Biochemist: A phenylalanine sits beside a tyrosine in an acid-rich patch of our target, a bacterial DUF2489 domain-containing protein. The binder is a nanobody, numbered sequentially rather than by an antibody scheme.

The target is: MSDDAIKLATKLLESDEDYLDNVIGLWRIGNNKYEQCWDTEFHVFGVIESDTDHLPLKHVRANCSPEFLAKVDKELAETIEFYRAEVISACNTILNQLKNV

The starting nanobody is: EVQLVESGGGLVQPGRSLTLSCAASGFTVSYYAMTWYRQAPGKQRELVAFIQRPKINYADSVKGRFTISRDNAKNSIYLQMNSLRPEDTALYYCAAVPILALGRKDAEEYWGQGTQVTVSS

A model of the two together, with the target as the first chain:
Amino acid sequence: MSDDAIKLATKLLESDEDYLDNVIGLWRIGNNKYEQCWDTEFHVFGVIESDTDHLPLKHVRANCSPEFLAKVDKELAETIEFYRAEVISACNTILNQLKNV
Amino acid sequence: EVQLVESGGGLVQPGRSLTLSCAASGFTVSYYAMTWYRQAPGKQRELVAFIQRPKINYADSVKGRFTISRDNAKNSIYLQMNSLRPEDTALYYCAAVPILALGRKDAEEYWGQGTQVTVSS
Repeated sequence: MSDDAIKLATKLLESDEDYLDNVIGLWRIGNNKYEQCWDTEFHVFGVIESDTDHLPLKHVRANCSPEFLAKVDKELAETIEFYRAEVISACNTILNQLKNV
Repeated sequence: EVQLVESGGGLVQPGRSLTLSCAASGFTVSYYAMTWYRQAPGKQRELVAFIQRPKINYADSVKGRFTISRDNAKNSIYLQMNSLRPEDTALYYCAAVPILALGRKDAEEYWGQGTQVTVSS
């Protein structure tokens, strides 16, 4: 649990690769830790999950047409930029908490 | 000062169309989750349509008939209502919540005054 959160938060800080999968992972961790992620350090991941539940995760993308992927990747890029500052802040908060236990 | 102003309501026959508008001032609509609600006399207020960013959701009762959209240049959202039915008769409200505050217990919501839609023969 703690190792998974460190791994996912680090990935989000390092690159946009597998962005949704990493966000969804932190969303699930927050829900497991608190029964729900709202009003916690995991809050922003719940907002992104709600905003993006129509977008394909990595394992679904192989079954999507190139035309569909072009559309959803444009939308994903806009989503990443919209939430970038809040995701960075949340990831840093999570990492600092786990280091200061 | 934050304002939401709804317009476009009226009396229409069943099967016809209306377009509702919600003009926002004091904030930028693209940073807010925007919702159309409606309330008929004696009933609870219900969600009709929701736009968070590109994500759009509809109540099952209006899916396929109503379309929510956003015009960032006019700082407005719209509700295109097609194939209207008598049960769509209600006062329609526009509401806004900052996207980053969604799900927070202390999230501040802004509301308009509403515009009446009446669908009757």

How do they meet?

Structural biologist: The binder's CDR1 touches that phenylalanine, Phe82. CDR2 lies against the target's helices around Asp51 and Glu75, while CDR3 runs from target Tyr83 past His43 to the loop bearing Asp39. Every structure and outcome here is a computer prediction, with no laboratory measurement behind it.

Biochemist: Binder Leu100 in CDR3 rests against target Tyr83 and Glu86. Where does Leu100→Phe belong: stronger binder, weaker binder or no change?

Structural biologist: No change is predicted. The ring keeps both contacts and reaches target Phe82, and the backbone hydrogen-bonds to target His43. The additions bring no evident benefit, so leucine stays.

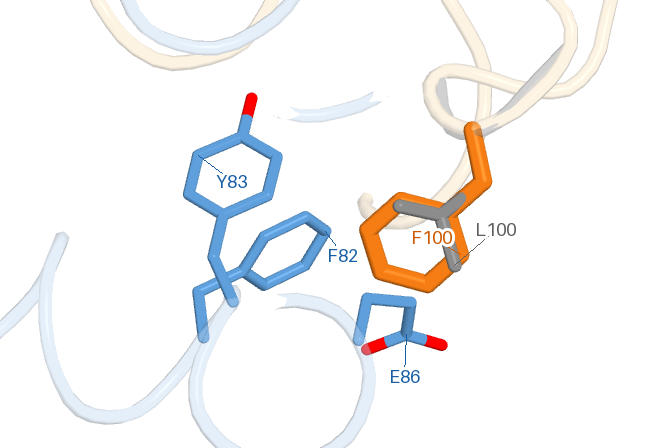
Leu100→Phe, with the old side chain gray, the new one orange, and target Phe82, Tyr83 and Glu86 blue. These views use one predicted model apiece and draw its polar contacts as dashes; the description keeps to bonds found in a majority of the models.

Biochemist: Lys55 in CDR2 forms a salt bridge with target Asp53 and a hydrogen bond to the backbone of target Ser50. Is binding worse or better with Lys55→Tyr?

Structural biologist: Worse, by prediction. The mutant cannot be placed reliably, but losing a positive charge beside an aspartate is a plausible cause.

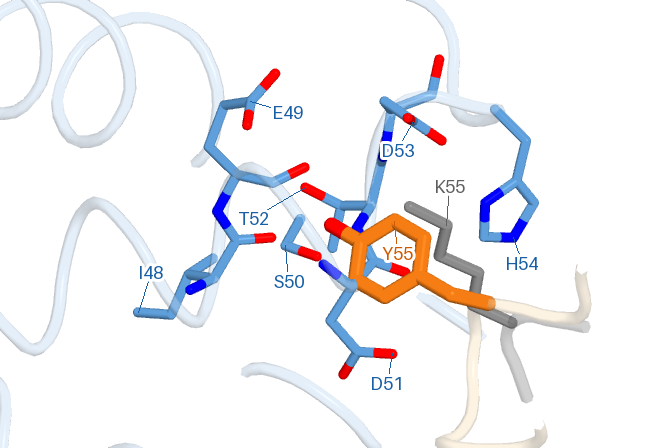
Lys55→Tyr overlaid on the earlier design's pose, near target Ser50, Asp51 and Asp53.

Biochemist: Tyr31 in CDR1 leans on target Phe82. Does the Tyr31→Gly mutant lose affinity?

Structural biologist: No, predicted affinity is preserved. Glycine only grazes Phe82, which suggests the tyrosine ring contributes little. With nothing gained, tyrosine stays.

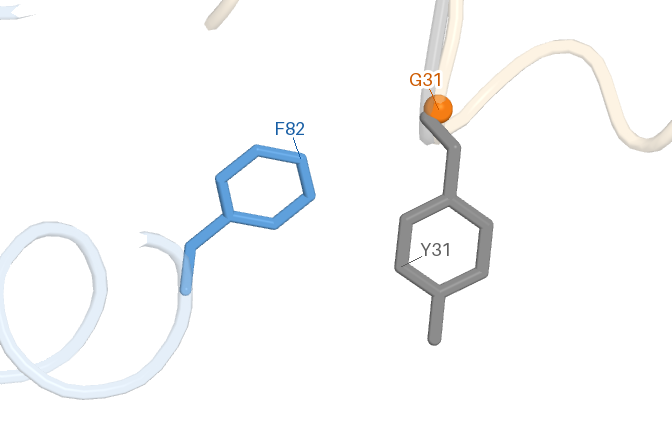
Tyr31→Gly beside target Phe82.

Biochemist: Leu100→Ser replaces the leucine lying against target Tyr83 and Glu86. Which binds more strongly, this mutant or the best design so far?

Structural biologist: The best design so far is expected to. The mutant's position is uncertain, though a small polar serine probably cannot replace leucine's hydrophobic packing.

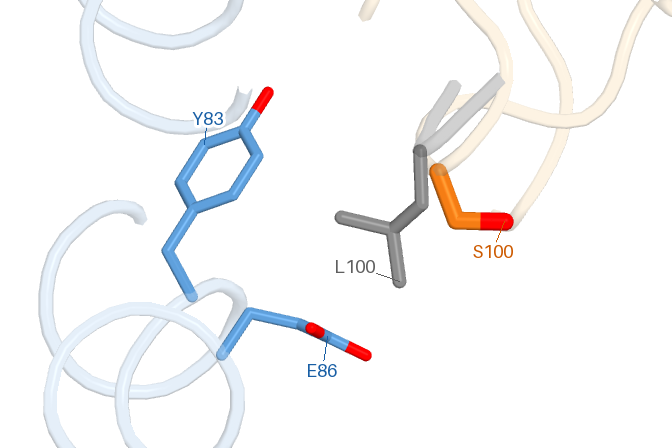
Leu100→Ser overlaid on the earlier design's pose, with target Tyr83 and Glu86.

Biochemist: Gln52 in CDR2 hydrogen-bonds to target Ser50 and touches Asp51. If the Gln52→Ile mutant were made, would it lose grip?

Structural biologist: No, its modelled grip stays about the same. Isoleucine hardly reaches target Asp51, and binder Arg53 stops packing against that residue. Glutamine stays, although its hydrogen bond seems dispensable.

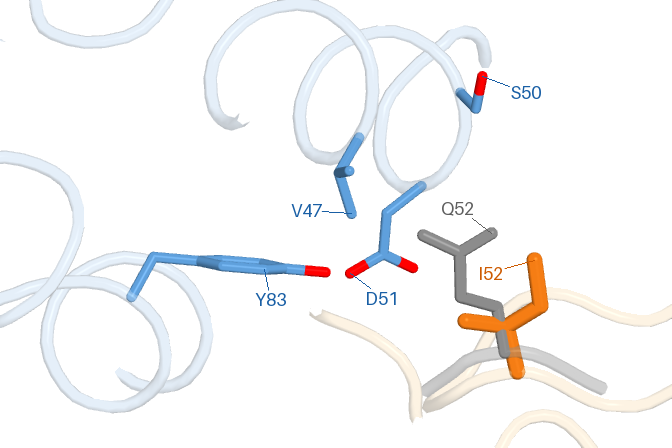
Gln52→Ile among target Val47, Ser50, Asp51 and Tyr83.

Biochemist: Ile99 in CDR3 nestles against target Phe82 and Tyr83. Is Ile99→Ala an upgrade?

Structural biologist: No, a predicted downgrade. No trustworthy arrangement emerges, but a lone methyl group is probably too small to cover those two rings.

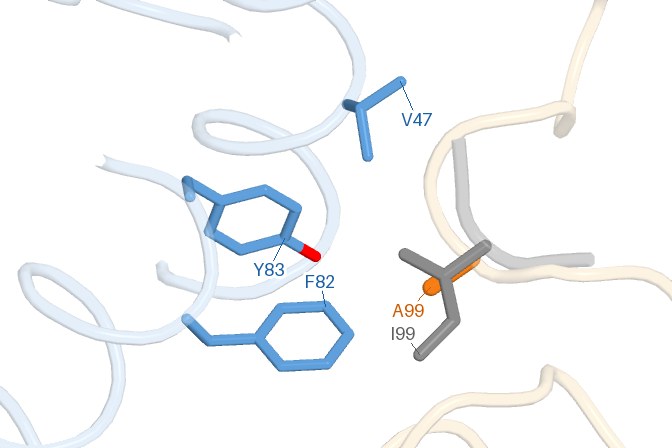
Ile99→Ala with target Val47, Phe82 and Tyr83.

Biochemist: Arg104 in CDR3 lies against target Asp39 and His43, forming a salt bridge with the aspartate. Is Arg104→Phe stronger, weaker or unchanged?

Structural biologist: Weaker, as computed, and its contacts are too uncertain to describe. An uncharged ring presumably suits these acidic surroundings less well than arginine does.

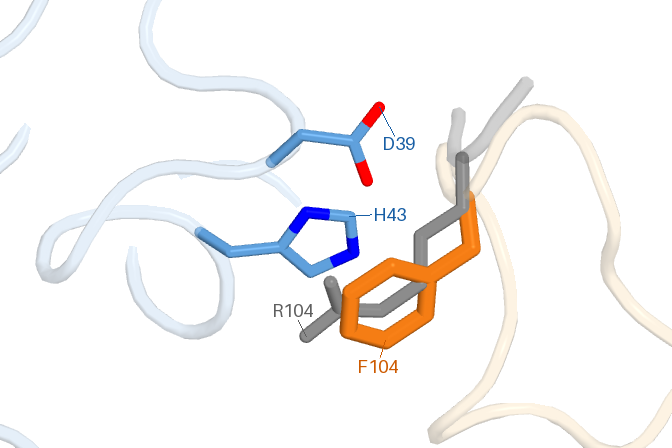
Arg104→Phe beside target Asp39 and His43.

Biochemist: Leu100→Asn puts an amide where leucine meets target Tyr83 and Glu86. Is binding worse or better?

Structural biologist: Worse in the prediction, with no dependable picture of the complex. Asparagine is close to leucine in size, so polarity is the likely problem.

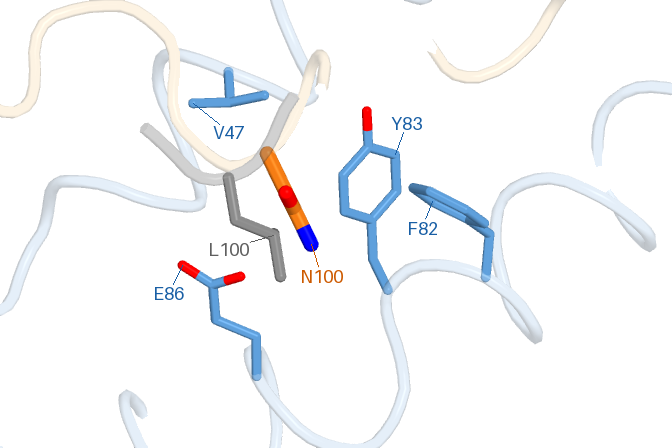
Leu100→Asn with target Val47, Phe82, Tyr83 and Glu86.

Biochemist: Lys105 in CDR3 hydrogen-bonds through its backbone to target Asp39. Does Lys105→His cost affinity?

Structural biologist: No, computed affinity holds. Histidine touches Asp39 and hydrogen-bonds to it, so lysine's charge appears unnecessary here. The substitution is not carried forward.

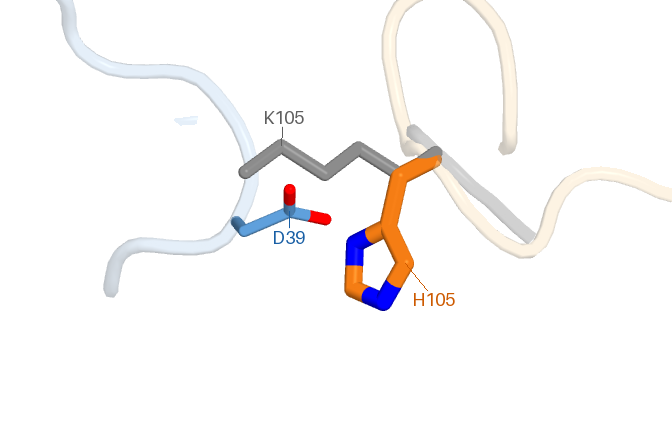
Lys105→His next to target Asp39.

Biochemist: Gln52→Met replaces the glutamine that bonds to target Ser50 and touches Asp51. How does it rank against the best design so far?

Structural biologist: The mutant is predicted to bind more strongly and becomes the best design so far. Methionine gives up the hydrogen bond and settles against target Val47 and Asp51, while binder Arg53 loses its packing against that aspartate. A flexible, unbranched hydrophobic chain may reach surface that isoleucine cannot.

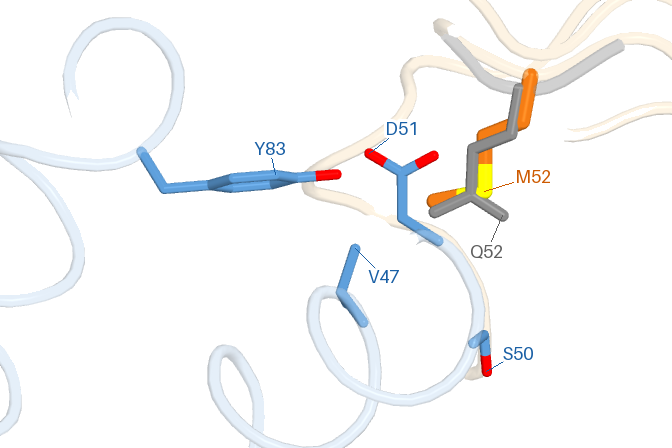
Gln52→Met among target Val47, Ser50, Asp51 and Tyr83.

Biochemist: In this design, binder Arg104 still touches target Asp39 and His43, but its salt bridge is to target Glu86. Would Arg104→Asn loosen the grip?

Structural biologist: Yes, the grip is expected to loosen. Asparagine touches target Trp38 instead. Binder Met52 also loses target Val47, and binder Lys105 loses its backbone bond to target Asp39. Taken with the phenylalanine mutant, this suggests that length and positive charge matter here.

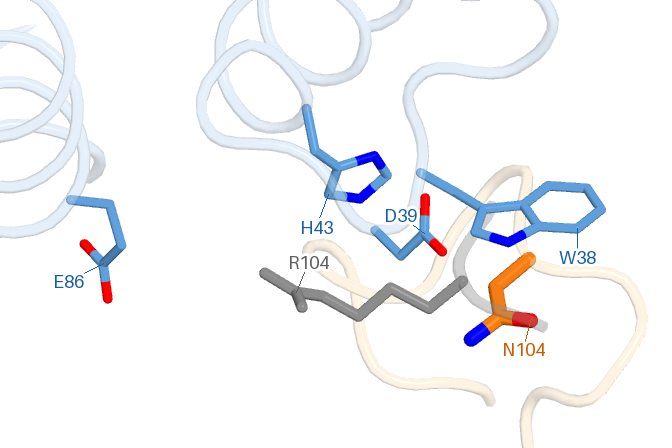
Arg104→Asn with target Trp38, Asp39, His43 and Glu86.

Biochemist: Pro54 in CDR2 sits against target Glu75. Is Pro54→Phe an upgrade?

Structural biologist: Yes, a predicted upgrade, and it is kept alongside Met52. The ring spans target Glu75 and Glu78, probably using the nonpolar stems that even glutamates offer. Binder Arg53 regains its packing against target Asp51 and bonds to the backbone of target Glu78, which may also help, although Met52 loses touch with target Val47.

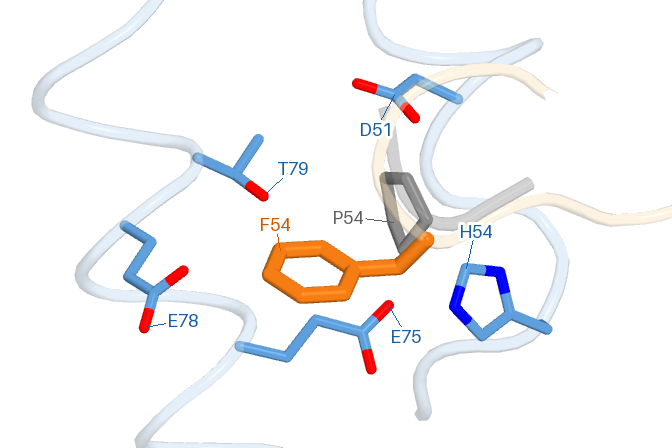
Pro54→Phe near target Asp51, Glu75, Glu78 and Thr79.

Biochemist: Tyr31→Arg swaps the ring touching target Phe82 for a charged chain. Which bin: stronger, weaker or no change?

Structural biologist: No change in predicted binding, so tyrosine remains. Arginine also rests on Phe82, and since glycine does about as well, this position seems tolerant.

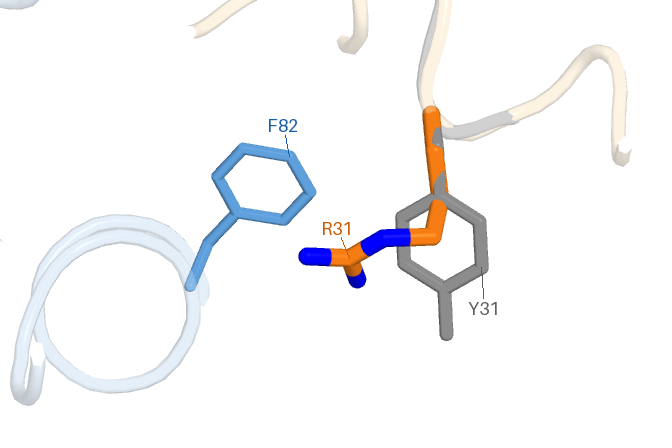
Tyr31→Arg beside target Phe82.

Biochemist: Binder Leu100 now has a backbone hydrogen bond to target His43, besides touching Tyr83 and Glu86. Is binding worse or better with Leu100→Arg?

Structural biologist: Far worse, by prediction. Arginine forms a salt bridge with target Glu86, bonds to the backbone of target Phe82 and lies against both, but the Tyr83 and His43 contacts disappear. The ion pair probably cannot repay the cost of putting a charge where a hydrophobic group sat.

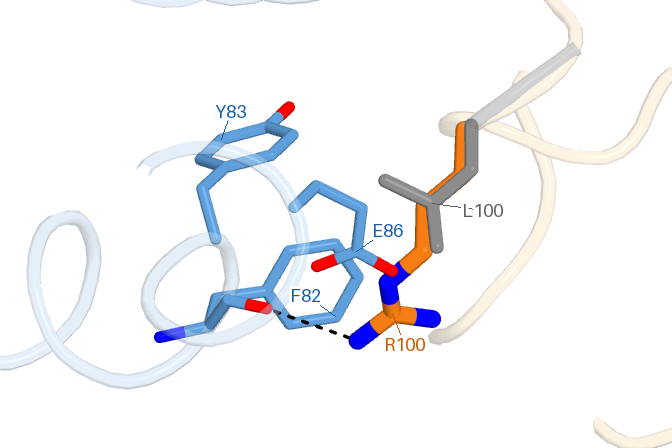
Leu100→Arg with target Phe82, Tyr83 and Glu86.

Biochemist: Leu100→Val shortens that same leucine, which contacts target His43, Tyr83 and Glu86. Does this mutant lose affinity?

Structural biologist: Yes, computed affinity drops. Valine still meets Tyr83 and Glu86, but the backbone bond to His43 is absent. Being hydrophobic is apparently not enough without the reach and shape to match.

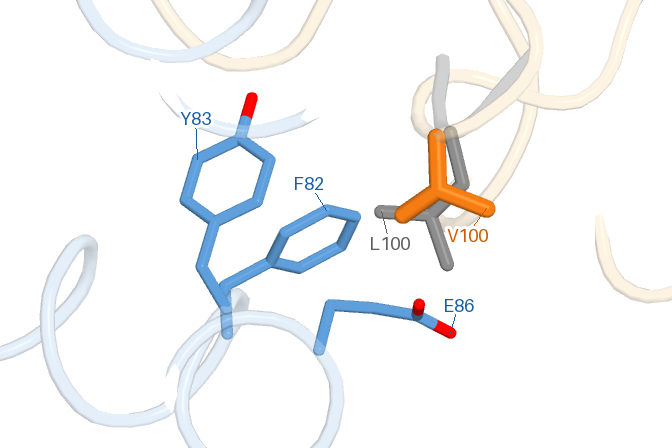
Leu100→Val with target Phe82, Tyr83 and Glu86.

Biochemist: Binder Phe54 lies across target Glu75 and Glu78. Which binds more strongly, Phe54→Trp or the best design so far?

Structural biologist: The best design so far, according to the prediction. Tryptophan keeps both glutamates, touches target His54, and hydrogen-bonds to target Thr79 and, through its backbone, to target Asp51. These richer contacts do not explain the loss.

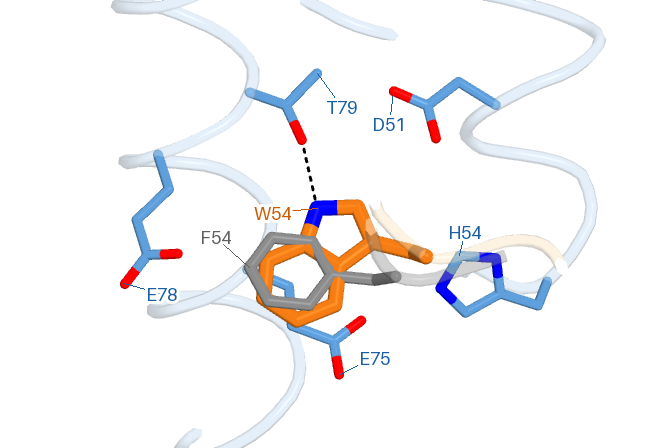
Phe54→Trp among target Asp51, His54, Glu75, Glu78 and Thr79.

Biochemist: Gly103 in CDR3 just brushes target Trp38, Asp39 and His43. If Gly103→Tyr were made, would it lose grip?

Structural biologist: No, its modelled grip tightens, and the substitution is kept. Tyrosine lies against target Trp38, and that aromatic contact probably outweighs the loss of binder Leu100's backbone bond to target His43.

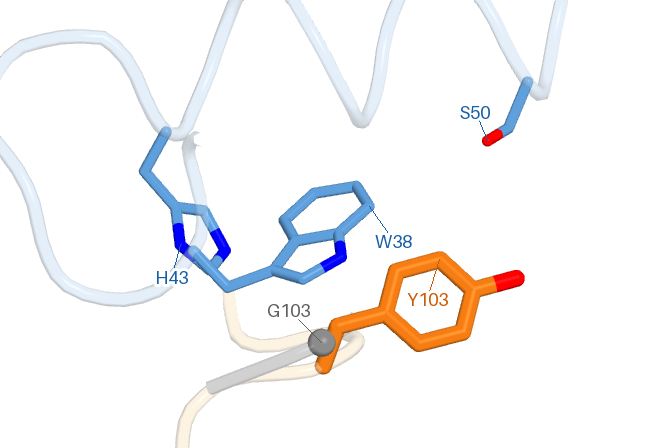
Gly103→Tyr near target Trp38, His43 and Ser50.

Biochemist: Which design is best overall?

Structural biologist: The one combining Gln52→Met, Pro54→Phe and Gly103→Tyr. It is predicted to bind far better than the starting nanobody, though confidence in its interface is moderate.

Its sequence is: EVQLVESGGGLVQPGRSLTLSCAASGFTVSYYAMTWYRQAPGKQRELVAFIMRFKINYADSVKGRFTISRDNAKNSIYLQMNSLRPEDTALYYCAAVPILALYRKDAEEYWGQGTQVTVSS

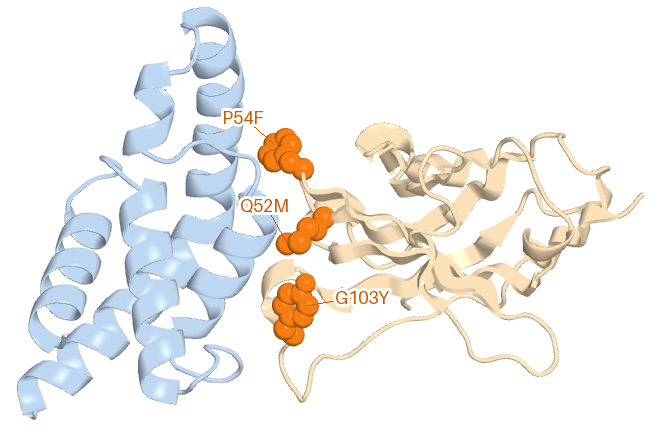
The whole final complex, with the target pale blue, the binder pale orange, and binder Met52, Phe54 and Tyr103 as orange spheres.

Biochemist: So what does this target want from a binder?

Structural biologist: The predictions favor substantial hydrophobic side chains against target Phe82 and Tyr83: isoleucine at binder position 99, and leucine or phenylalanine at 100. Around that core, they favor methionine at 52 beside target Asp51, phenylalanine at 54 across target Glu75 and Glu78, and tyrosine at 103 against target Trp38.

They also favor keeping certain positive charges. Binder Lys55 pairs with target Asp53, and binder Arg104 outperforms both replacements, although in the final model it touches only target His43, so its role is less clear. Binder Arg53 links target Asp51, Glu78, Thr79 and the aromatic pair, but no mutant tests its importance. Binder positions 31 and 105 look more forgiving.

The predictions argue against alanine at binder position 99, small, polar or charged residues at 100, tryptophan in place of phenylalanine at 54, and giving up the charge at 55 or 104. Acidic as this site is, every predicted gain comes from an uncharged hydrophobic or aromatic side chain.